# Fitting a nanobody to a helix-turn-helix regulator

A leucine set among arginines marks the site studied here, a mostly helical surface on a helix-turn-helix transcriptional regulator from Rhodobacterales.

Target sequence: MTYIPALQALADPTRRALLDRLRLGPASAGRLAQGFRVSRPAVSQHLRVLVCAGLLDVSACGARRIYRLRPEGLEALRGYLDALCHDARMGTPPDAPPSA

The binder is a 123-residue nanobody, numbered sequentially rather than by an antibody scheme.

Starting sequence: QVQLQESGGGLVQAGGSLRLSCTTSGLTSDDYIVSWFRQAPGEEREFVGAIWVANGGTDYADSVKGRFTISRDNAKNTFYLQMNSLKTEDTAVYYCAALRLGGFSLGGGGIYWGQGTQVTVSS

Predicted complex (target, then binder):
Amino acid sequence: MTYIPALQALADPTRRALLDRLRLGPASAGRLAQGFRVSRPAVSQHLRVLVCAGLLDVSACGARRIYRLRPEGLEALRGYLDALCHDARMGTPPDAPPSA
Amino acid sequence: QVQLQESGGGLVQAGGSLRLSCTTSGLTSDDYIVSWFRQAPGEEREFVGAIWVANGGTDYADSVKGRFTISRDNAKNTFYLQMNSLKTEDTAVYYCAALRLGGFSLGGGGIYWGQGTQVTVSS
Repeated sequence: MTYIPALQALADPTRRALLDRLRLGPASAGRLAQGFRVSRPAVSQHLRVLVCAGLLDVSACGARRIYRLRPEGLEALRGYLDALCHDARMGTPPDAPPSA
Repeated sequence: QVQLQESGGGLVQAGGSLRLSCTTSGLTSDDYIVSWFRQAPGEEREFVGAIWVANGGTDYADSVKGRFTISRDNAKNTFYLQMNSLKTEDTAVYYCAALRLGGFSLGGGGIYWGQGTQVTVSS
């Protein structure tokens, strides 16, 4: 599983806000749109990007689509970051600037 | 730093009402959601409802919709959960939480939780 789509999806602040809201529990696109200052179609398009990146699951509940965080979708990105942190601790790092 | 403290829990008979309070400090912007969760013994924490600080919009779990209402008093930095038509299934420890949207900051981007208040609904 590649982590690149997840990285690209996380770069957008609206998509991060949607992910943050979904940490509180699953929701339909309509419920997700209630607190955001973007249109319902824009929210739906962001949700499609998140689903395609593997970060969300979607299921049907009657006529509504319910979105939820997909734990597996972040595992590849987390593994990559963990490997970088591990290598930085175990090796002599290059002359990299300190993190901000 | 965001801090939250719940109060107002207690024992109530089924069909009764109770109002919980969540006193907050450190909400320095309006891009927070304040939400209520509950947890019965041996169960996972369950979403109850939320209020967006920026516009006062609310959302509720289907299990409580129509019975529970979230409101706020900005002068007191306090959020309320009004619980009506209580059922024995509503028995749980109730937590309030605050979450900042979309603008996660390093070192502080998590969900801030209160310590919880017990609600017991007897038949």

Every structure and every effect on binding below is a computer prediction, not a measurement. Each round makes substitutions in the working design, the best one so far.

At the start, the nanobody's Ile33, Phe37, Phe47 and Leu99 gather around target Leu24. CDR2 meets target Arg21, Arg31 and Gly35, while CDR3 forms backbone hydrogen bonds to target Asp20 and Arg23.

## Round 1

CDR3 takes two substitutions, Leu99 to Trp and Ile111 to Glu. The leucine rests against target Asp20 and Leu24, the isoleucine against Arg23.

The variant is predicted to bind more loosely than the working design. It has no reliable pose, so new contacts cannot be read. Tryptophan may crowd target Leu24, but either substitution could be responsible.

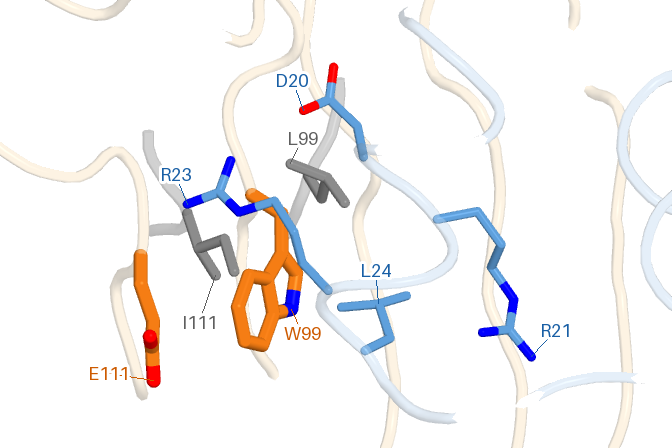
Leu99 to Trp and Ile111 to Glu, with old side chains gray, new ones orange, and target Asp20, Arg21, Arg23 and Leu24 blue. Here and below, any dashes link polar atoms that lie close in one sampled model; the text goes by what most predictions agree on, which may be fewer bonds.

## Round 2

Asp59 to Thr replaces a CDR2 residue that forms salt bridges with target Arg21 and Arg31.

Modelled with the target, this seems a weaker binder, and its placement is uncertain. Neutral threonine cannot form salt bridges, and probably nothing here makes up for their loss.

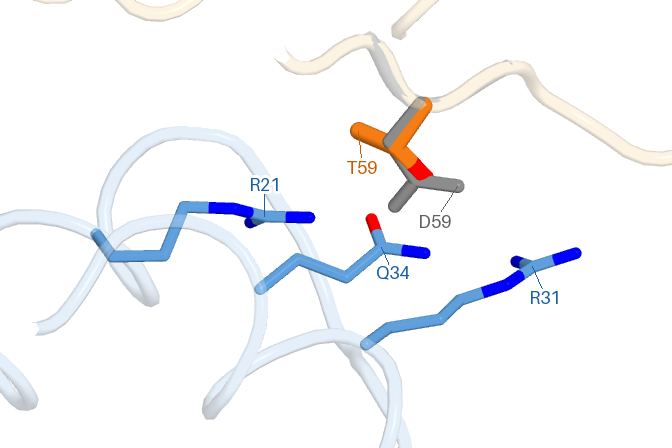
Asp59 to Thr, overlaid on the earlier pose beside target Arg21, Arg31 and Gln34.

## Round 3

Leu99 to Glu changes only the CDR3 side chain lying against target Asp20 and Leu24.

Its predicted affinity trails that of the working design, and no dependable pose emerges. Although the site is rich in arginine, an acid here would probably repel Asp20 and cover Leu24 poorly.

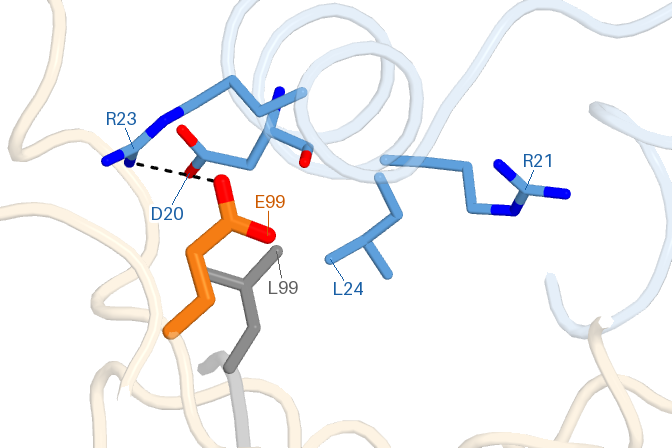
Leu99 to Glu near target Asp20, Arg21, Arg23 and Leu24.

## Round 4

Gly102 to Thr adds a side chain where the CDR3 backbone hydrogen-bonds to target Asp20.

Binding is computed to be about level with the working design, so glycine stays. Thr102 only grazes Asp20, but the nanobody's Gly103 now supplies a backbone hydrogen bond to it, which may compensate.

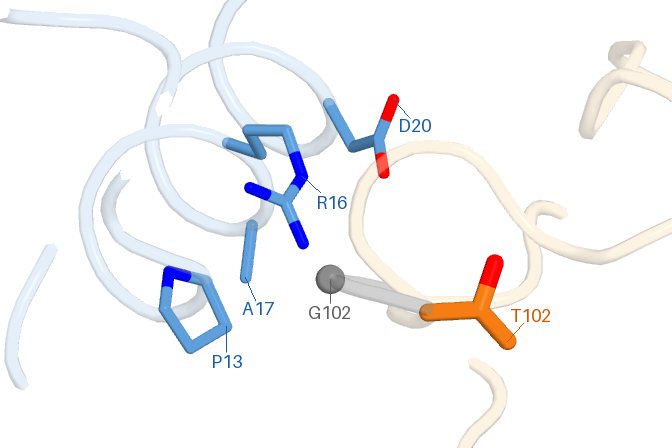
Gly102 to Thr near target Pro13, Arg16, Ala17 and Asp20.

## Round 5

CDR2 receives Trp52 to Tyr and Asp59 to Ser. The tryptophan leans on target Arg21 and Gly35, and the aspartate pairs with Arg21 and Arg31.

In the modelled complex, binding seems little different, and neither substitution is kept. Tyr52 hydrogen-bonds to target Arg21 and lies against Gln34, Gly35 and Phe36, while Ser59 makes only faint contact. The tyrosine may offset the lost salt bridges.

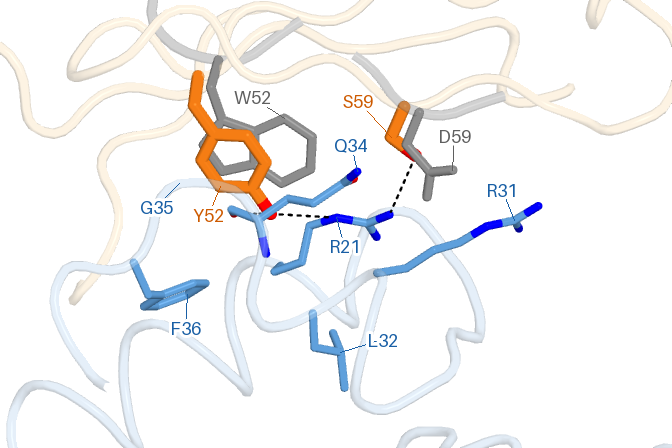
Trp52 to Tyr and Asp59 to Ser near target Arg21, Arg31, Gln34, Gly35 and Phe36.

## Round 6

Ala50 to Ser adds a hydroxyl to a CDR2 residue with no consistent target contact.

The predicted affinity exceeds that of the working design, and Ser50 is carried forward. It lightly brushes target Arg21 and Leu24, while the nanobody's Phe104 loses its contact with target Arg16. A small polar group may suit the nearby arginine, but these contacts do not really explain the gain.

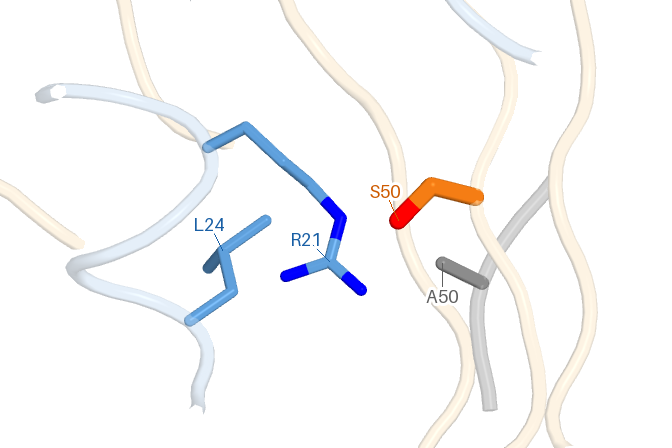
Ala50 to Ser near target Arg21 and Leu24.

## Round 7

Ser35 to Asn in CDR1 accompanies Asp59 to Asn in CDR2. The serine just reaches target Leu24, while the aspartate forms a salt bridge with Arg21 and rests on Arg31.

Predicted binding is far looser than the working design's, with no trustworthy pose. Asn59 keeps aspartate's shape without its charge, and Asn35 may crowd target Leu24. Their effects cannot be separated.

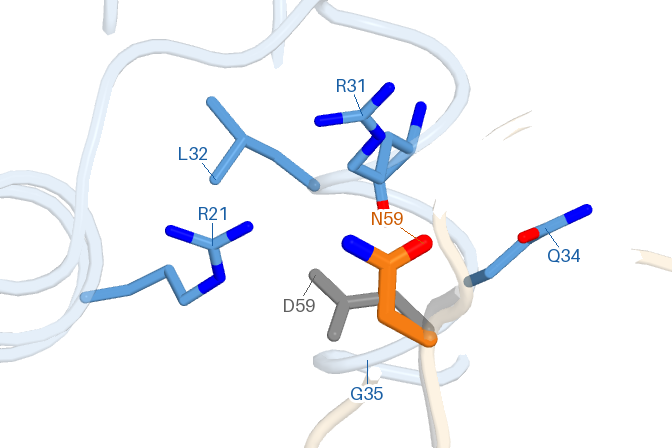
Asp59 to Asn, overlaid on the earlier pose beside target Arg21, Arg31 and Gln34.

## Round 8

Thr58 to Ala trims a CDR2 residue that skims target Gln34 and Gly35.

The modelled variant seems no different as a binder, so threonine remains. Alanine still grazes Gln34, suggesting that the rest of the threonine side chain contributes little.

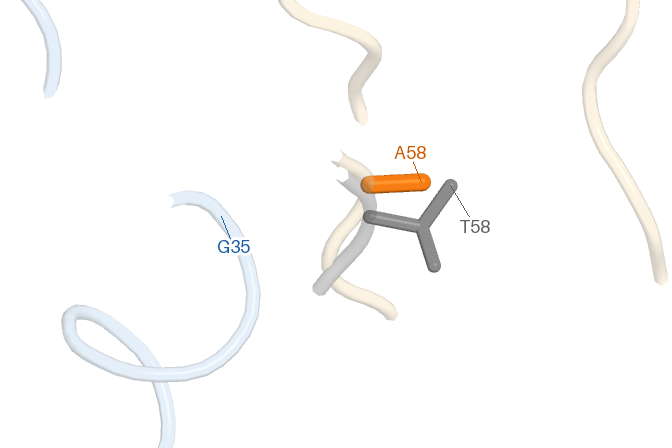
Thr58 to Ala near target Gly35.

## Round 9

Gly57 to Asp alters the adjacent CDR2 position, also in faint contact with target Gln34 and Gly35.

Computed affinity falls below that of the working design, and the pose is unresolved. The loop may need glycine's small size or backbone freedom more than another acid.

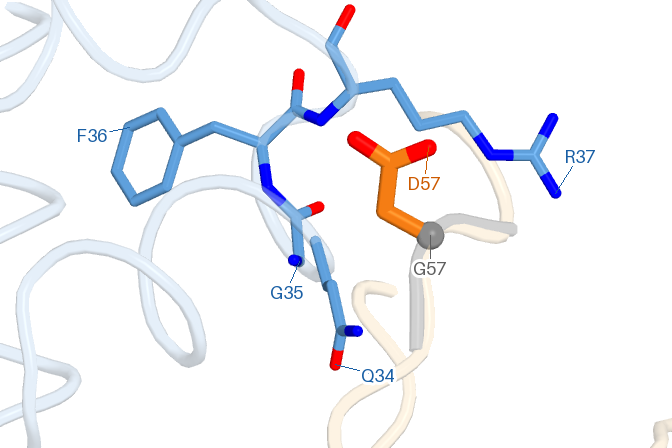
Gly57 to Asp, overlaid on the earlier pose beside target Gln34, Gly35, Phe36 and Arg37.

## Round 10

Trp52 to Lys in CDR2 comes with Gly110 to Ala in CDR3. The tryptophan sits against target Arg21, Gly35 and Phe36, and the glycine brushes Arg23.

The variant is expected to bind far more loosely than the working design and cannot be placed reliably. Lysine could be repelled by Arg21, though alanine might also disturb CDR3.

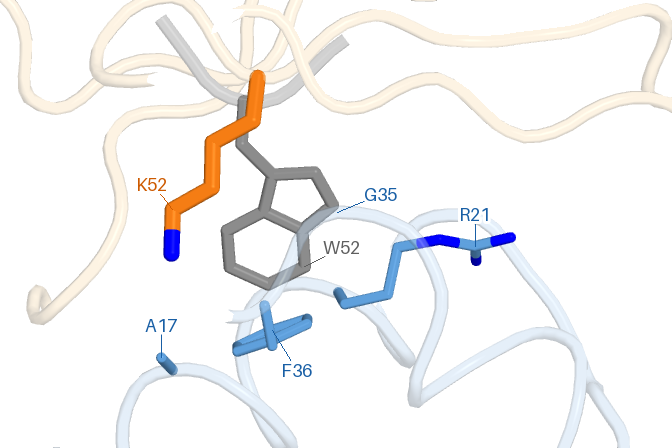
Trp52 to Lys near target Ala17, Arg21, Gly35 and Phe36.

## Round 11

CDR3 takes Leu99 to Arg, Arg100 to Gly and Gly110 to Asn. Leu99 contacts target Asp20, Arg23 and Leu24, while the other two graze Asp20 and Arg23, respectively.

Modelling suggests a much weaker binder with no settled pose. Losing leucine's fit at position 99 would agree with rounds 1 and 3, but adding and removing glycines could also reshape the loop.

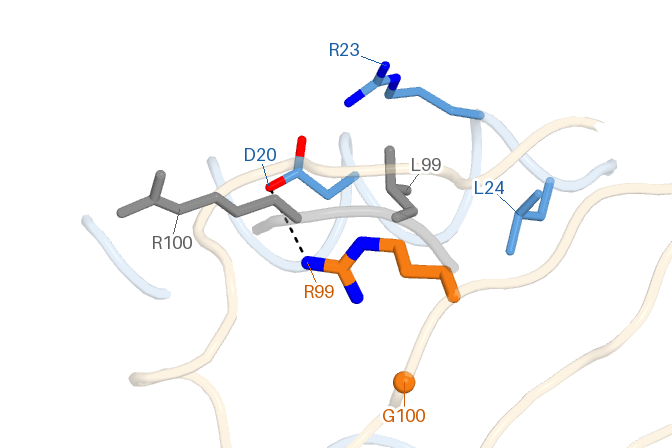
Leu99 to Arg and Arg100 to Gly near target Asp20, Arg23 and Leu24.

## Round 12

Trp52 to Ile in CDR2 is paired with Leu101 to Met in CDR3. The tryptophan touches target Arg21, Gly35 and Phe36, and the leucine touches Ala17 and Asp20.

The pair's predicted affinity far exceeds that of the working design, and both are kept. Ile52 retains contact with target Gly35 and Phe36, and Met101 with Asp20. The nanobody's Asn55 gains a hydrogen bond to the backbone of target Phe36. A compact nonpolar residue at position 52 may let CDR2 settle closer, although neither substitution is tested alone.

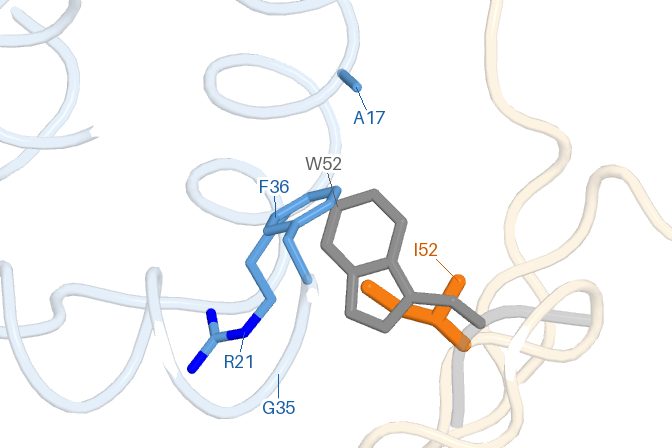
Trp52 to Ile near target Ala17, Arg21, Gly35 and Phe36.

## Round 13

Asn55 to Gln lengthens the CDR2 side chain that bonds to target Phe36. Asn55 also lies against target Arg37 and makes a backbone hydrogen bond to it.

Predicted binding is on par with the working design, which keeps asparagine. Gln55 retains only the backbone bond to Arg37, so asparagine's other contacts appear dispensable.

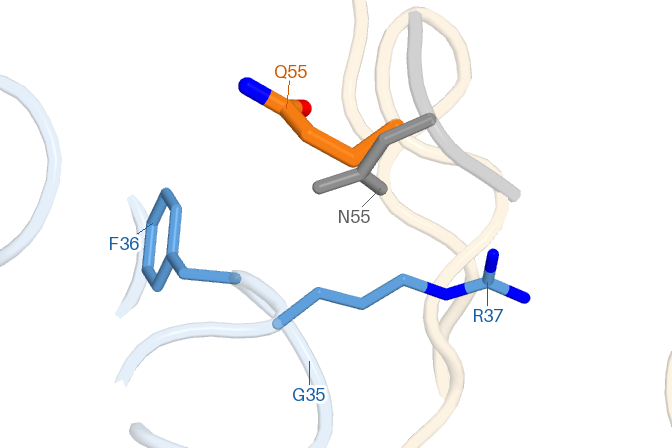
Asn55 to Gln near target Gly35, Phe36 and Arg37.

## Round 14

Gly56 to Glu and Asp59 to Gln both fall in CDR2. The glycine's backbone hydrogen-bonds to target Arg37, while the aspartate pairs with Arg21 and touches Arg31.

As modelled, the variant seems a far weaker binder, without a credible pose. The new acid apparently cannot replace the one removed, and a side chain at position 56 may itself strain the loop.

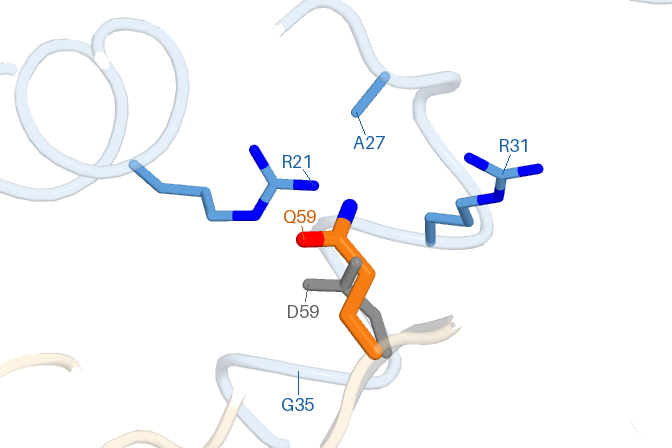
Asp59 to Gln, overlaid on the earlier pose beside target Arg21, Ala27, Arg31 and Gly35.

## Round 15

Val34 to Ile in CDR1 joins Val53 to Leu and Asn55 to Thr in CDR2. Neither valine steadily touches the target, while the asparagine hydrogen-bonds with target Phe36 and Arg37.

Computed affinity surpasses that of the working design, and all three are adopted. Thr55 hydrogen-bonds to the backbone of target Gly35, nestles against Phe36 and Arg37, and keeps the backbone bond to Arg37. Its hydroxyl and methyl groups plausibly suit this mixed surface. The nanobody's Ile34 and Leu53 make no lasting target contact but could help by shaping the loops.

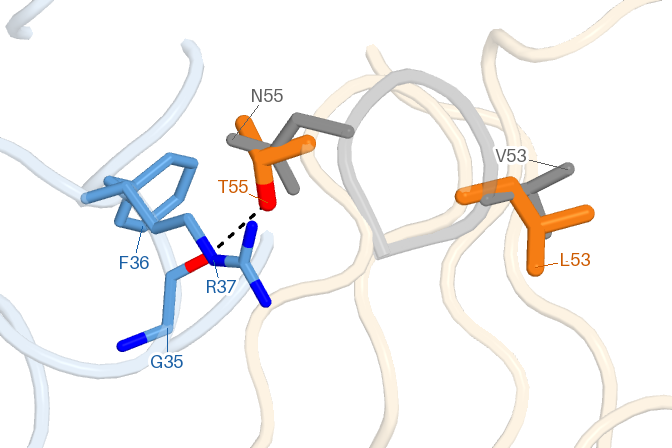
Asn55 to Thr and Val53 to Leu near target Gly35, Phe36 and Arg37.

## Round 16

CDR3 receives Phe104 to Val, Leu106 to Gly and Ile111 to Leu. The first two lack steady target contacts, and the isoleucine only brushes target Arg23 and Leu24.

The prediction is much looser binding than the working design's, with no clear pose. Direct contacts do not explain this, but the original side chains may brace CDR3 against the nanobody's body.

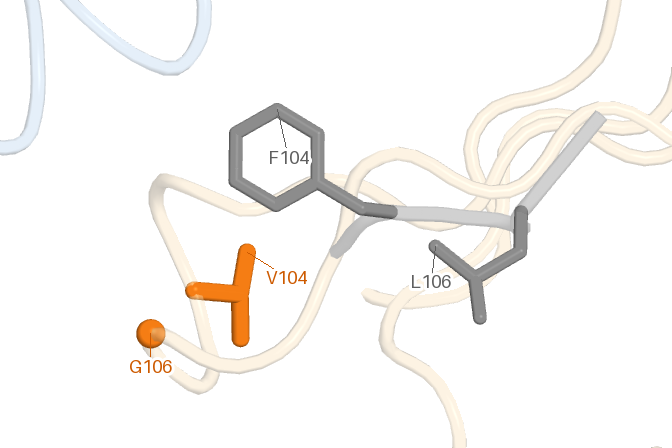
Phe104 to Val and Leu106 to Gly, overlaid on the earlier pose with no target residue close enough to draw.

## The resulting design

The best design comes from round 15 and is predicted to bind far more tightly than the start, with a confidently modelled interface. It carries Val34 to Ile, Ala50 to Ser, Trp52 to Ile, Val53 to Leu, Asn55 to Thr and Leu101 to Met.

Final sequence: QVQLQESGGGLVQAGGSLRLSCTTSGLTSDDYIISWFRQAPGEEREFVGSIILATGGTDYADSVKGRFTISRDNAKNTFYLQMNSLKTEDTAVYYCAALRMGGFSLGGGGIYWGQGTQVTVSS

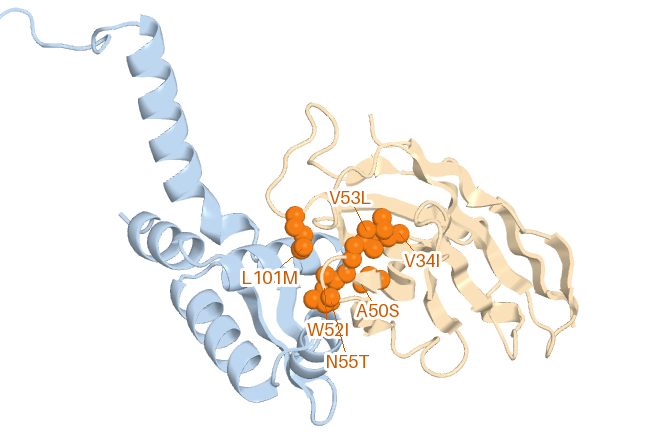
The final complex, with the target pale blue, the nanobody pale orange and side chains changed from the start as orange spheres.

## What this target wants

The predictions favor nonpolar cover for target Leu24 from the nanobody's Ile33, Phe37, Phe47 and Leu99, with a small serine nearby at position 50. They favor acids where these meet arginines: binder Asp59 pairs with target Arg21 and Arg31, and binder Asp62, never varied, with target Arg64.

Along target Gly35 to Arg37, the favored combination is a compact hydrophobe at binder position 52, threonine at 55 and glycine at 56. In CDR3, Met101 rests on target Asp20, while the backbones of binder Gly102 and Gly109 bond to target Asp20 and Arg23.

The predictions argue against acids at binder positions 57 and 99, and against neutralizing Asp59 without compensation. Less certainly, because these substitutions come in groups, they discourage lysine at 52, tryptophan or arginine at 99, and shrinking the hydrophobic side chains at 104 and 106.